# Fitting a minibinder to a strand edge of a RimI-like acetylase

An exposed β-strand offers backbone hydrogen bonds, but water already satisfies them. A binder has to replace that water while fitting its side chains to the surroundings, here a proline-containing loop and a helix bearing charged, polar and aromatic groups. The target is a ribosomal protein S18 acetylase RimI-like enzyme from Chitinophagaceae, and the binder has 76 residues.

Target sequence: MQPYPLVIRTAGVDDILLLCSIARQTFLDAFDKLNDPEDNHSFINEHFTTDKIRESLLTPGVIYLLAFVKQQPVGYAKLSNHEIPSAFKKATPIKMEKLYFLKSFTGKGLGEKLFRYCTQWASLHGYSHIWLFVWDRNLPALRFYDRLGFTPFGQDVQIVGSDVQIAIMMQKKI

Starting binder: MKKPPEELKSEVVEKFNEEDIQVTLISESGLEVTVIMTKEQMKEMLKDPNFLEQFGNFESDLTEPLKEKIREVLKQ

A model of the two together, with the target as the first chain:
């Protein structure tokens, strides 16, 4: 349990540089051991640019949330309402696309706090469900979302080279 | 520990069920800023001028509203 409060706010256009910085660093922290370092840097240089973050932030239905401890950005979340899986007939779901913290701030319960804020935010804004993908081999994440009341409702199968990757679609009515 | 008497259940629930409390403030620019704290963190925050100074350096127009909200919550 960390000793300082968690501060959360939505990101606006004045936060584009900050969002770019935190998104790049949290990606590196999260995937440091999973990918070749050169591939990770190529990915962030292609996808986490100020232009890409600006375009995303200005897209209707996309919401970024910034998290701070002692005035330092420590994590962020991204929600979007564009993707509606067919299982949500007559529902208004929102996808949690990203929920990341800097390495030194993982494992401290902050993810659950930011997640609960996101579900509250989504409920207050009229969304009926929150949903996400979890890699089927990410057992800690599957347990985490199960504890938070998520249930599986589908899967997406991707082939990456010769590897078959299964993303479990999980949802929670809010 | 797990099965206190009925009267102690109320006291134990308050001690063990202390939960995160969300305090939402509106900045001068109109952005909503939410601070998530336990009651214990609220007490420490009011007693530590370094915490308040650091928060004020971040959102100076929100320091006094935050302190007032914390005092309101702690009175309950």

All structures and changes in binding described here are computed, not measured.

At the start, the binder's third strand pairs with the target, Thr34 and Ile36 making backbone hydrogen bonds to target Ile8 and Leu6, respectively. Every substitution is in the binder, and each candidate is built on the running best and compared with it.

## 1. Asp20Trp/Leu31Glu/Ile36Leu

Asp20 forms a salt bridge with target Lys113, Leu31 grazes target Arg9 and Thr10, and Ile36 rests against target Leu6, Ile8 and Lys113. All told, the variant is predicted to bind far more weakly. No reliable complex emerges. Losing the salt bridge may contribute, but the three effects cannot be separated.

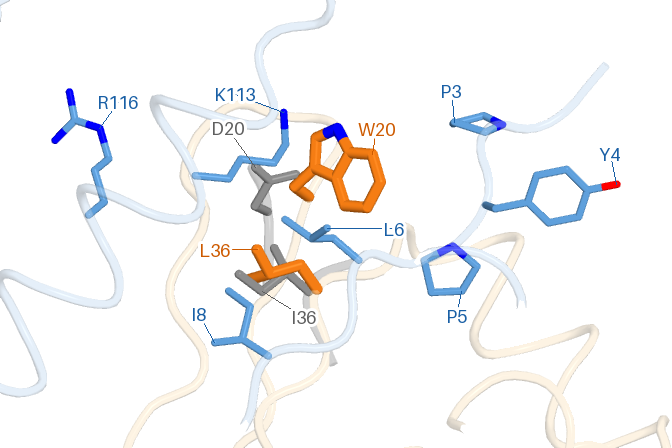
Ile36Leu and Asp20Trp near target Leu6, Ile8, Lys113 and Arg116, with old side chains gray, new ones orange and target residues blue. The close-ups each come from a single predicted structure, whose polar contacts are dashed; only those that persist from model to model count as bonds in the text.

## 2. Asp20Asn

This time only Asp20, the partner of target Lys113, changes. The modelled complex is less tight than the running best, and its geometry is uncertain. Asparagine keeps roughly the shape of aspartate without the charge, so I read the charge as what matters. The starting design stays.

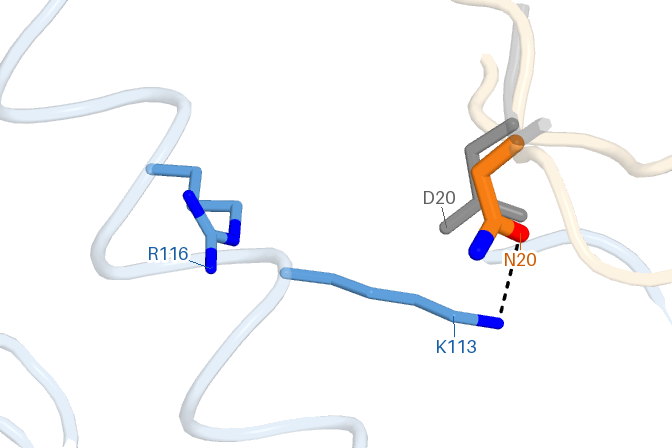
Asp20Asn beside target Lys113 and Arg116.

## 3. Thr34Ser

Thr34 pairs with the backbone of target Ile8 and leans on target Tyr117. Provided Thr34Ser is present, the binder's hold is expected to tighten greatly, and this becomes the running best.

Ser34 keeps both contacts and adds a hydrogen bond to that tyrosine. The binder shifts, bringing its Phe16 onto target Lys113, its Gln22 onto target Tyr117 and its Glu32 into backbone pairing with target Thr10, while its Phe58 leaves target Gln71. Removing a methyl group probably lets the hydroxyl reorient and the strand seat better.

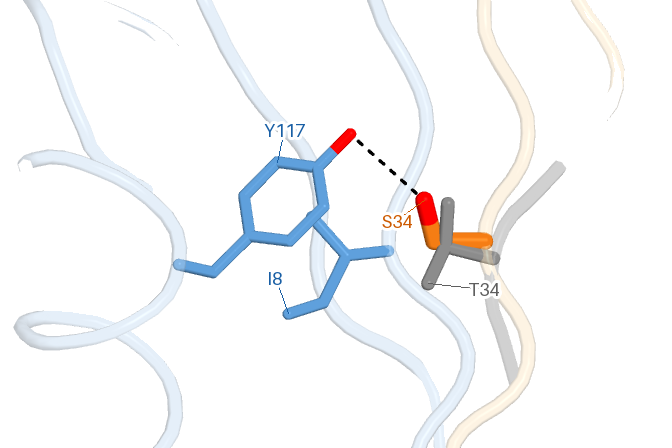
Thr34Ser with target Ile8 and Tyr117.

## 4. Glu14Arg/Glu32Arg

Glu14 just reaches target Gln120, while Glu32 pairs with target Thr10 and hydrogen-bonds to target Trp121 and His125. Honestly, this mutant looks like a large step backward in the prediction. It has no dependable placement. Arginine cannot accept hydrogen bonds as glutamate does, which makes position 32 a suspect, though it is not tested alone.

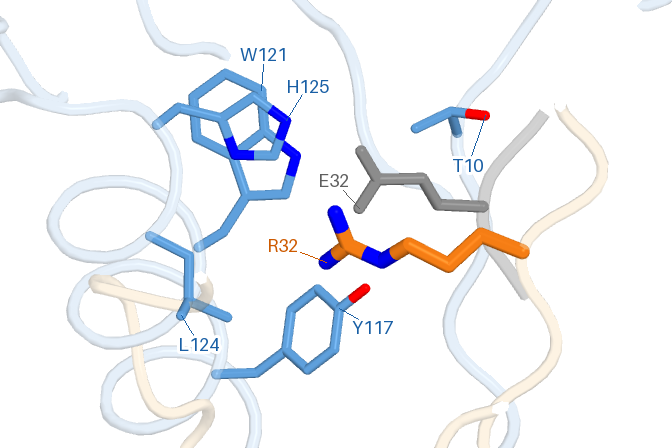
Glu32Arg laid onto the earlier pose, near target Thr10, Trp121 and His125.

## 5. Lys3Phe/Glu14Trp/Asn17Gln

Lys3 makes a salt bridge with target Asp14, binder Glu14 brushes target Gln120, and Asn17 has no lasting partner. Should these substitutions be made, recognition is predicted to deteriorate sharply. The model settles on no clear arrangement. Giving up an ion pair and putting two aromatic rings at the rim are both plausible costs.

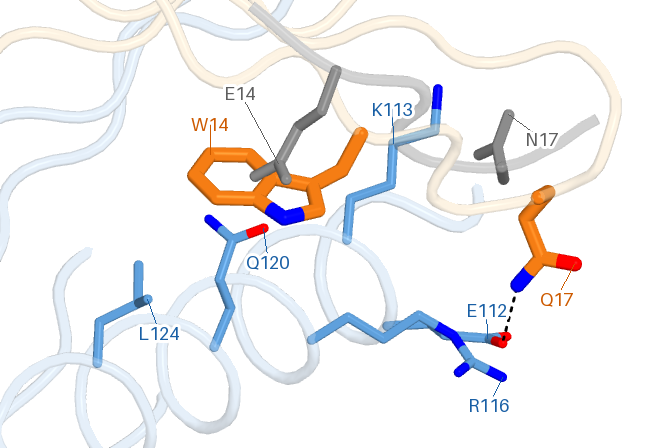
Asn17Gln and Glu14Trp near target Lys113, Arg116 and Gln120.

## 6. Phe16Val/Gln22Arg/Met37Tyr

Phe16 lies across target Lys113, Arg116 and Tyr117, Gln22 touches the same tyrosine, and Met37 sits on target Pro5. The computed verdict is a heavy loss, with no trustworthy structure to inspect. Valine may be too short to replace the ring, and arginine would bring positive charge toward an already basic patch.

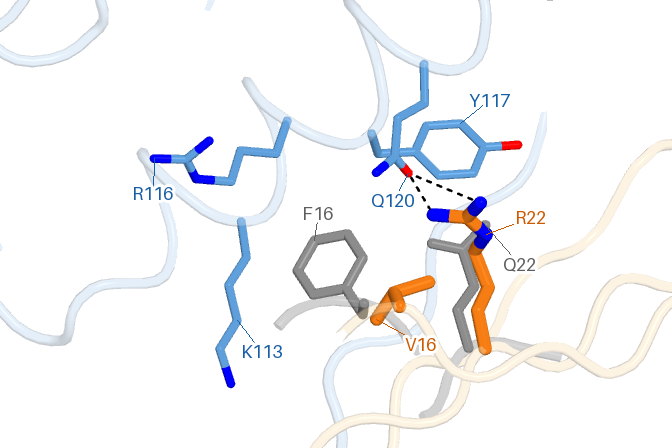
Phe16Val and Gln22Arg with target Lys113, Arg116, Tyr117 and Gln120.

## 7. Gln41Tyr

Gln41, in the binder's first helix, rests on target Pro3. All told, the Gln41Tyr variant binds more weakly in the model and is dropped. The ring spreads over target Pro3, Tyr4 and Pro5, so the contacts, which broaden, do not explain the loss.

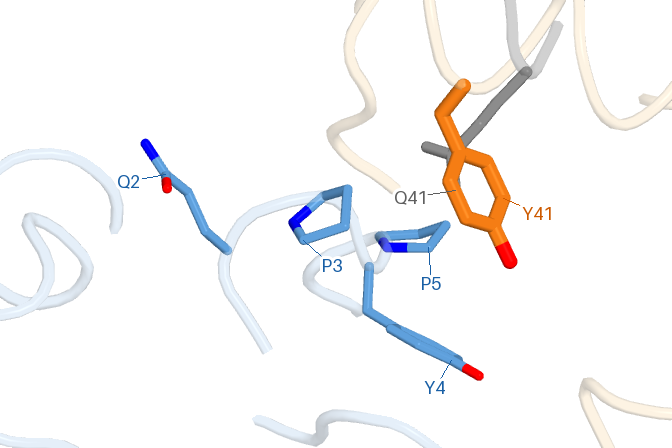
Gln41Tyr beside target Gln2, Pro3, Tyr4 and Pro5.

## 8. Val35Ala/Glu53Asp

Val35, on the pairing strand, presses against target Pro5 and Val7, while Glu53, in the second helix, makes no persistent contact. The complex is predicted to be tighter than the running best, and both substitutions carry forward.

Ala35 only skims target Pro5, Leu6 and Val7, Asp53 grazes target Gln71, and binder Glu32 loses its hold on target Thr10. A smaller side chain might relieve crowding, but the contacts give no clear reason and neither change is isolated.

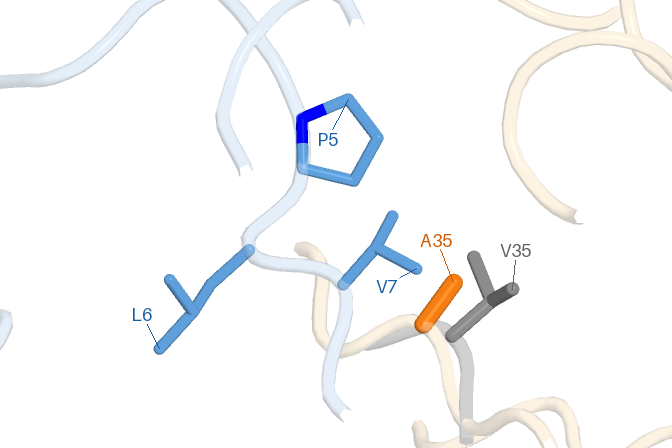
Val35Ala with target Pro5, Leu6 and Val7.

## 9. Glu14Lys

Glu14, on the binder's first strand, now has no regular target partner. With Glu14Lys present, the binder's grip is expected to stay about the same. Lys14 merely brushes target Gln120, and the position is probably too peripheral for charge reversal to matter. Glutamate is retained.

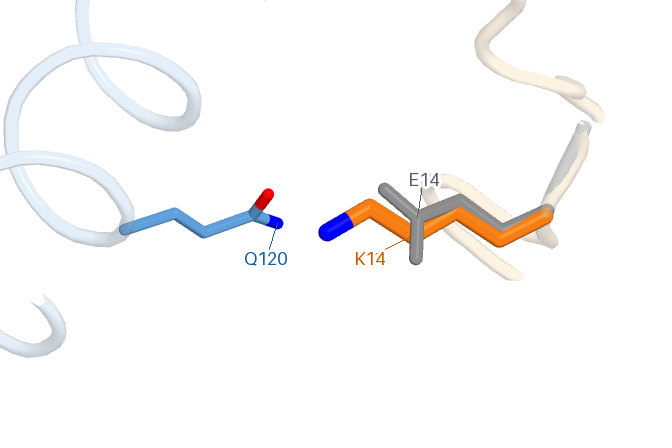
Glu14Lys near target Gln120.

## 10. Gln41Tyr

In the current background, Gln41 touches target Pro3 and hydrogen-bonds to the backbone of target Gln2 and Tyr4. Frankly, the modelled mutant looks like a major setback.

Tyr41 lies against target Gln2, Tyr4 and Pro5 without those hydrogen bonds. Binder Glu32 regains target Thr10, but binder Lys3 loses its salt bridge to target Asp14. The new packing apparently fails to repay the lost polar contacts.

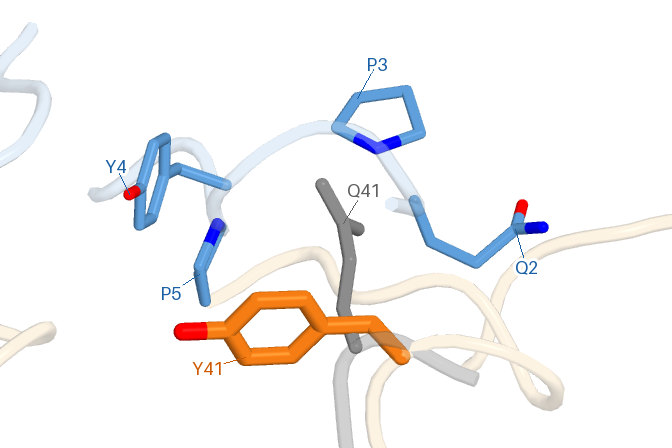
Gln41Tyr against the target segment from Gln2 to Pro5.

## 11. Asp20Lys/Gln41Phe

Asp20 still pairs with target Lys113, and Gln41 with the backbone of target Gln2 and Tyr4. Should both be replaced, predicted recognition deteriorates severely. No convincing complex forms. Lys20 would face a like charge and the Phe41 ring cannot replace the amide's hydrogen bonds, so either could be responsible.

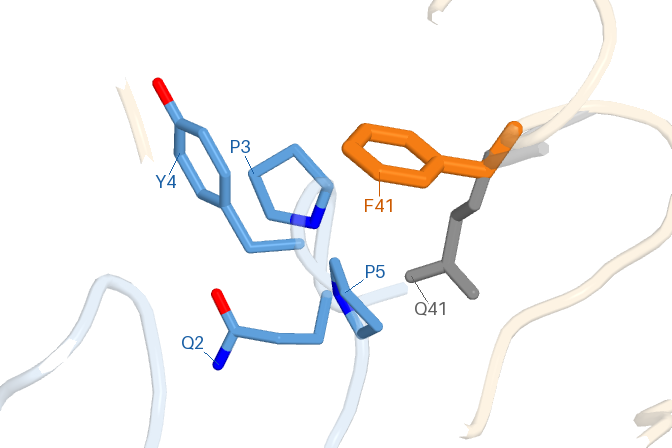
Gln41Phe laid onto the earlier pose, beside target Gln2, Pro3, Tyr4 and Pro5.

## 12. Phe16Leu

From a binder loop, Phe16 covers target Lys113, Arg116, Tyr117 and Gln120. The predicted verdict on Phe16Leu is a loss. Leu16 keeps no stable contact, although binder Ile36 picks up target Lys113. Hydrophobicity alone seems insufficient, perhaps because it takes a broad, flat ring to reach the aliphatic stems of lysine and arginine here.

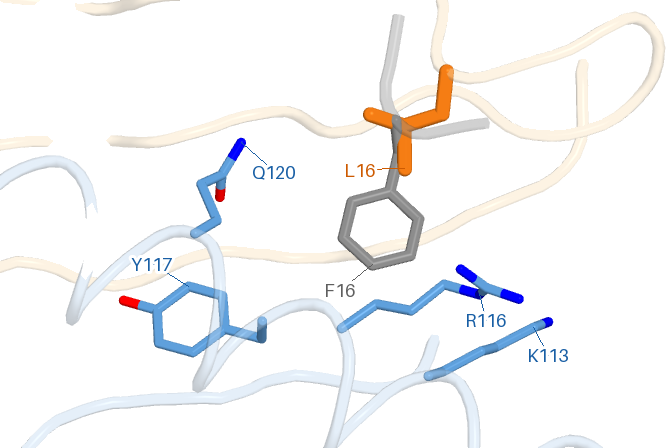
Phe16Leu with target Lys113, Arg116, Tyr117 and Gln120.

## 13. Glu40Met/Gln41Tyr/Gln54Met

Glu40 has no consistent contact, Gln41 holds the backbone of target Gln2 and Tyr4, and Gln54 lightly touches target Pro5, Val7, Lys70 and Gln71. All told, this variant is computed to bind more strongly, and all three substitutions enter the running best.

Met40 meets target Gln2, Tyr41 covers target Gln2, Tyr4 and Pro5, and Met54 settles on target Pro5 and Val7. Binder Thr38 gains a hydrogen bond to target Gln2 and contact with target Pro3. Target Tyr117 recovers its hydrogen bond with binder Ser34 but loses binder Phe16.

Tyr41 alone lost twice, so the methionines may either complete a nonpolar patch that suits it or simply outweigh its cost.

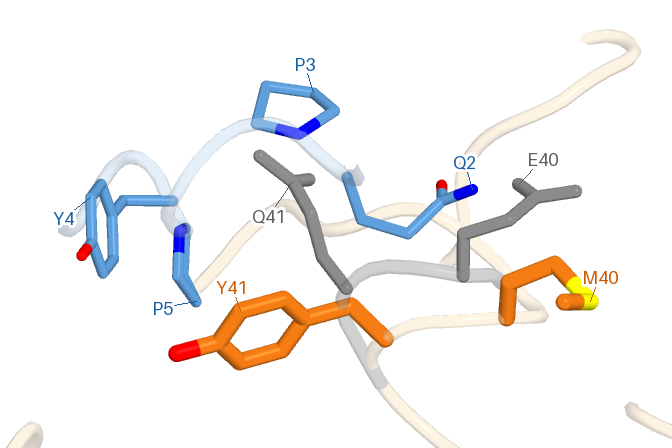
Gln41Tyr and Glu40Met with target Gln2, Pro3, Tyr4 and Pro5.

## 14. Gln22Ser/Ser34Glu/Met54Phe

Gln22 hydrogen-bonds to target Gln120, Ser34 to target Tyr117, and Met54 lies on target Pro5 and Val7. The predicted complex is far less tight than the running best and has no well-defined geometry. Glutamate probably fits badly where even threonine does worse than serine, though the other changes may also hurt.

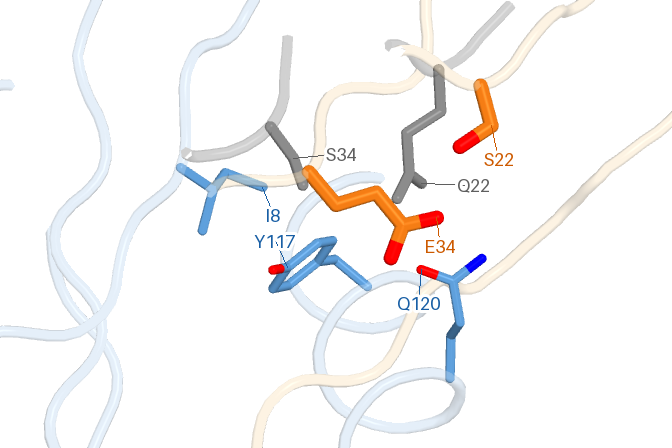
Ser34Glu and Gln22Ser laid onto the earlier pose, near target Ile8, Tyr117 and Gln120.

## 15. Glu14Val/Glu32Gln

Both glutamates make only glancing contacts, Glu14 with target Gln120 and Glu32 with target Ile8, Arg9 and Thr10. Provided both substitutions are present, the hold is expected to loosen. Val14 makes no lasting contact, yet Gln32 pairs with the backbone of target Thr10 and hydrogen-bonds to target Tyr117. These added bonds leave the loss unexplained.

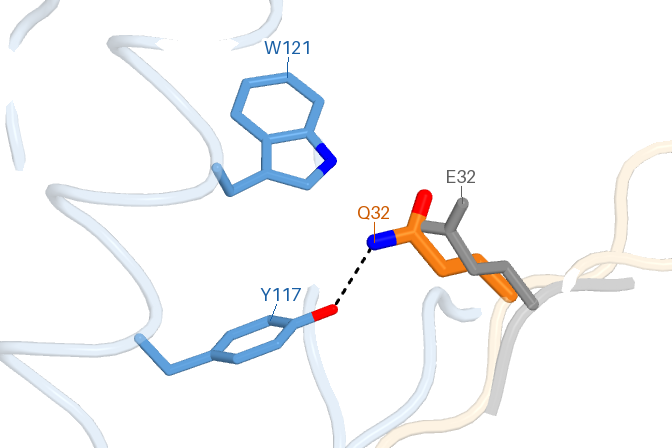
Glu32Gln near target Tyr117 and Trp121.

## 16. Phe16Trp/Gln22Glu/Glu32Gln

Phe16 rests on target Lys113 and Arg116, Gln22 engages target Tyr117 and Gln120, and Glu32 skims the target strand. Honestly, the prediction looks like a long step backward. The binder cannot be placed with confidence. The larger indole or the new charge at position 22 could disturb the fit against the helix, but neither is isolated.

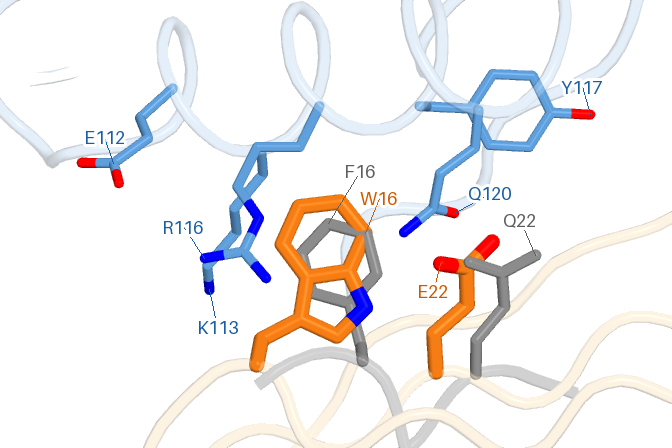
Phe16Trp and Gln22Glu near target Lys113, Arg116, Tyr117 and Gln120.

## 17. Phe16Lys

Here only the ring lying on target Lys113 and Arg116 is replaced. Should Phe16Lys be made, recognition is expected to deteriorate greatly. Lys16 finds no steady partner, and binder Met54 comes off target Pro5. Charge repulsion probably adds to the cost of losing the ring.

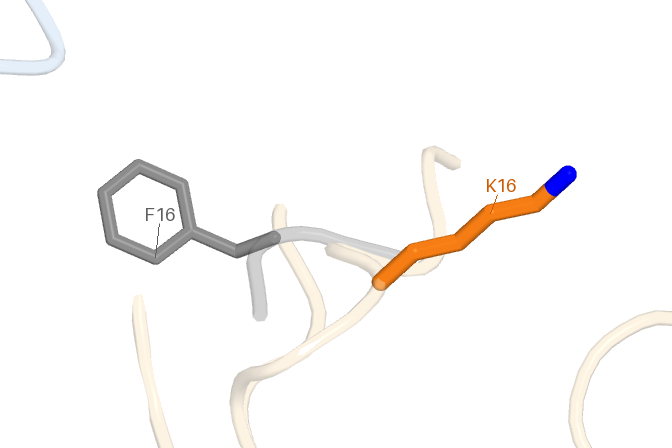
Phe16Lys, with the earlier binder laid onto the new pose.

## 18. Leu31Lys/Met40Glu/Tyr41His

Leu31 grazes target Arg9, Met40 touches target Gln2, and Tyr41 spans target Gln2, Tyr4 and Pro5. The computed verdict is a loss.

Lys31 and Glu40 only brush their respective partners. His41 keeps target Tyr4 and Pro5 and hydrogen-bonds to the backbone of target Pro3, against which binder Thr38 no longer packs. Thinner packing around this loop is a plausible cause, though no single substitution can be blamed.

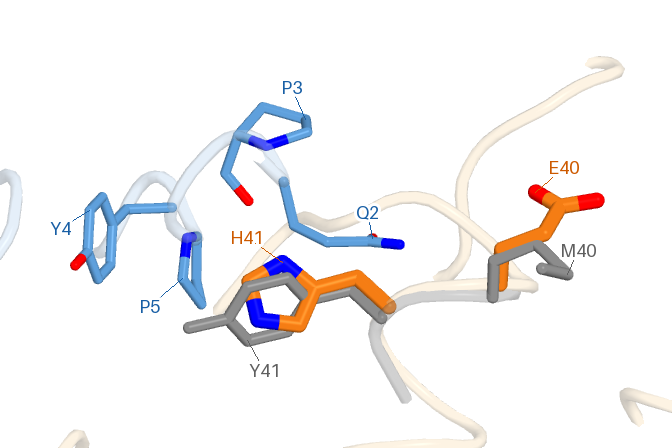
Tyr41His and Met40Glu with target Gln2, Pro3, Tyr4 and Pro5.

## What this target wants from a binder

The overall best is candidate 13, carrying Thr34Ser/Val35Ala/Glu40Met/Gln41Tyr/Glu53Asp/Gln54Met. It is predicted to bind far better than the start, with a confidently modelled interface.

Final binder: MKKPPEELKSEVVEKFNEEDIQVTLISESGLEVSAIMTKMYMKEMLKDPNFLDMFGNFESDLTEPLKEKIREVLKQ

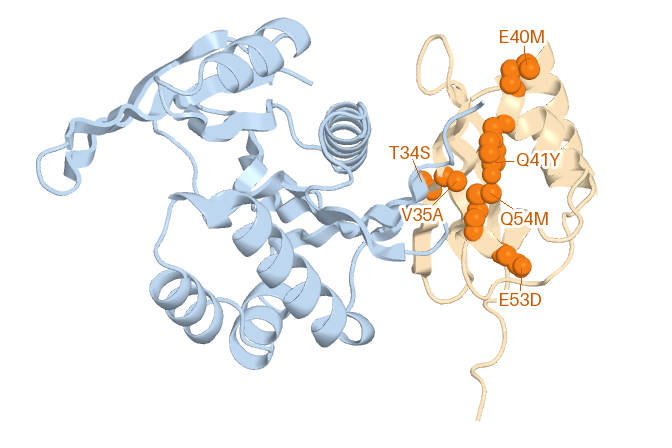
The final complex, with the target pale blue, the binder pale orange and side chains that differ from the start as orange spheres.

The predictions favor a strand paired to target Ile8 and Leu6 through binder positions 34 and 36, with serine's small hydroxyl at 34 to meet target Tyr117. Against the target helix, they favor phenylalanine at binder position 16 and a carboxylate at 20, both supported by single substitutions. Binder Gln22 bonding to target Gln120 and binder Lys3 pairing with target Asp14 also persist, though their value is never isolated.

Around the target's N-terminal loop and Val7, the favored binder surface is largely nonpolar, made of Met37, Met40, Tyr41 and Met54, with a hydrogen bond from Thr38. Alanine at 35 is favored only as tested, alongside Asp53.

The predictions argue against leucine or lysine at binder position 16, removing the negative charge at 20, and introducing Tyr41 without the accompanying methionines. Every candidate replacing binder Glu32 also loses, always with other changes present. More contacts do not by themselves mean tighter predicted binding here, so each substitution is best judged among its neighbors.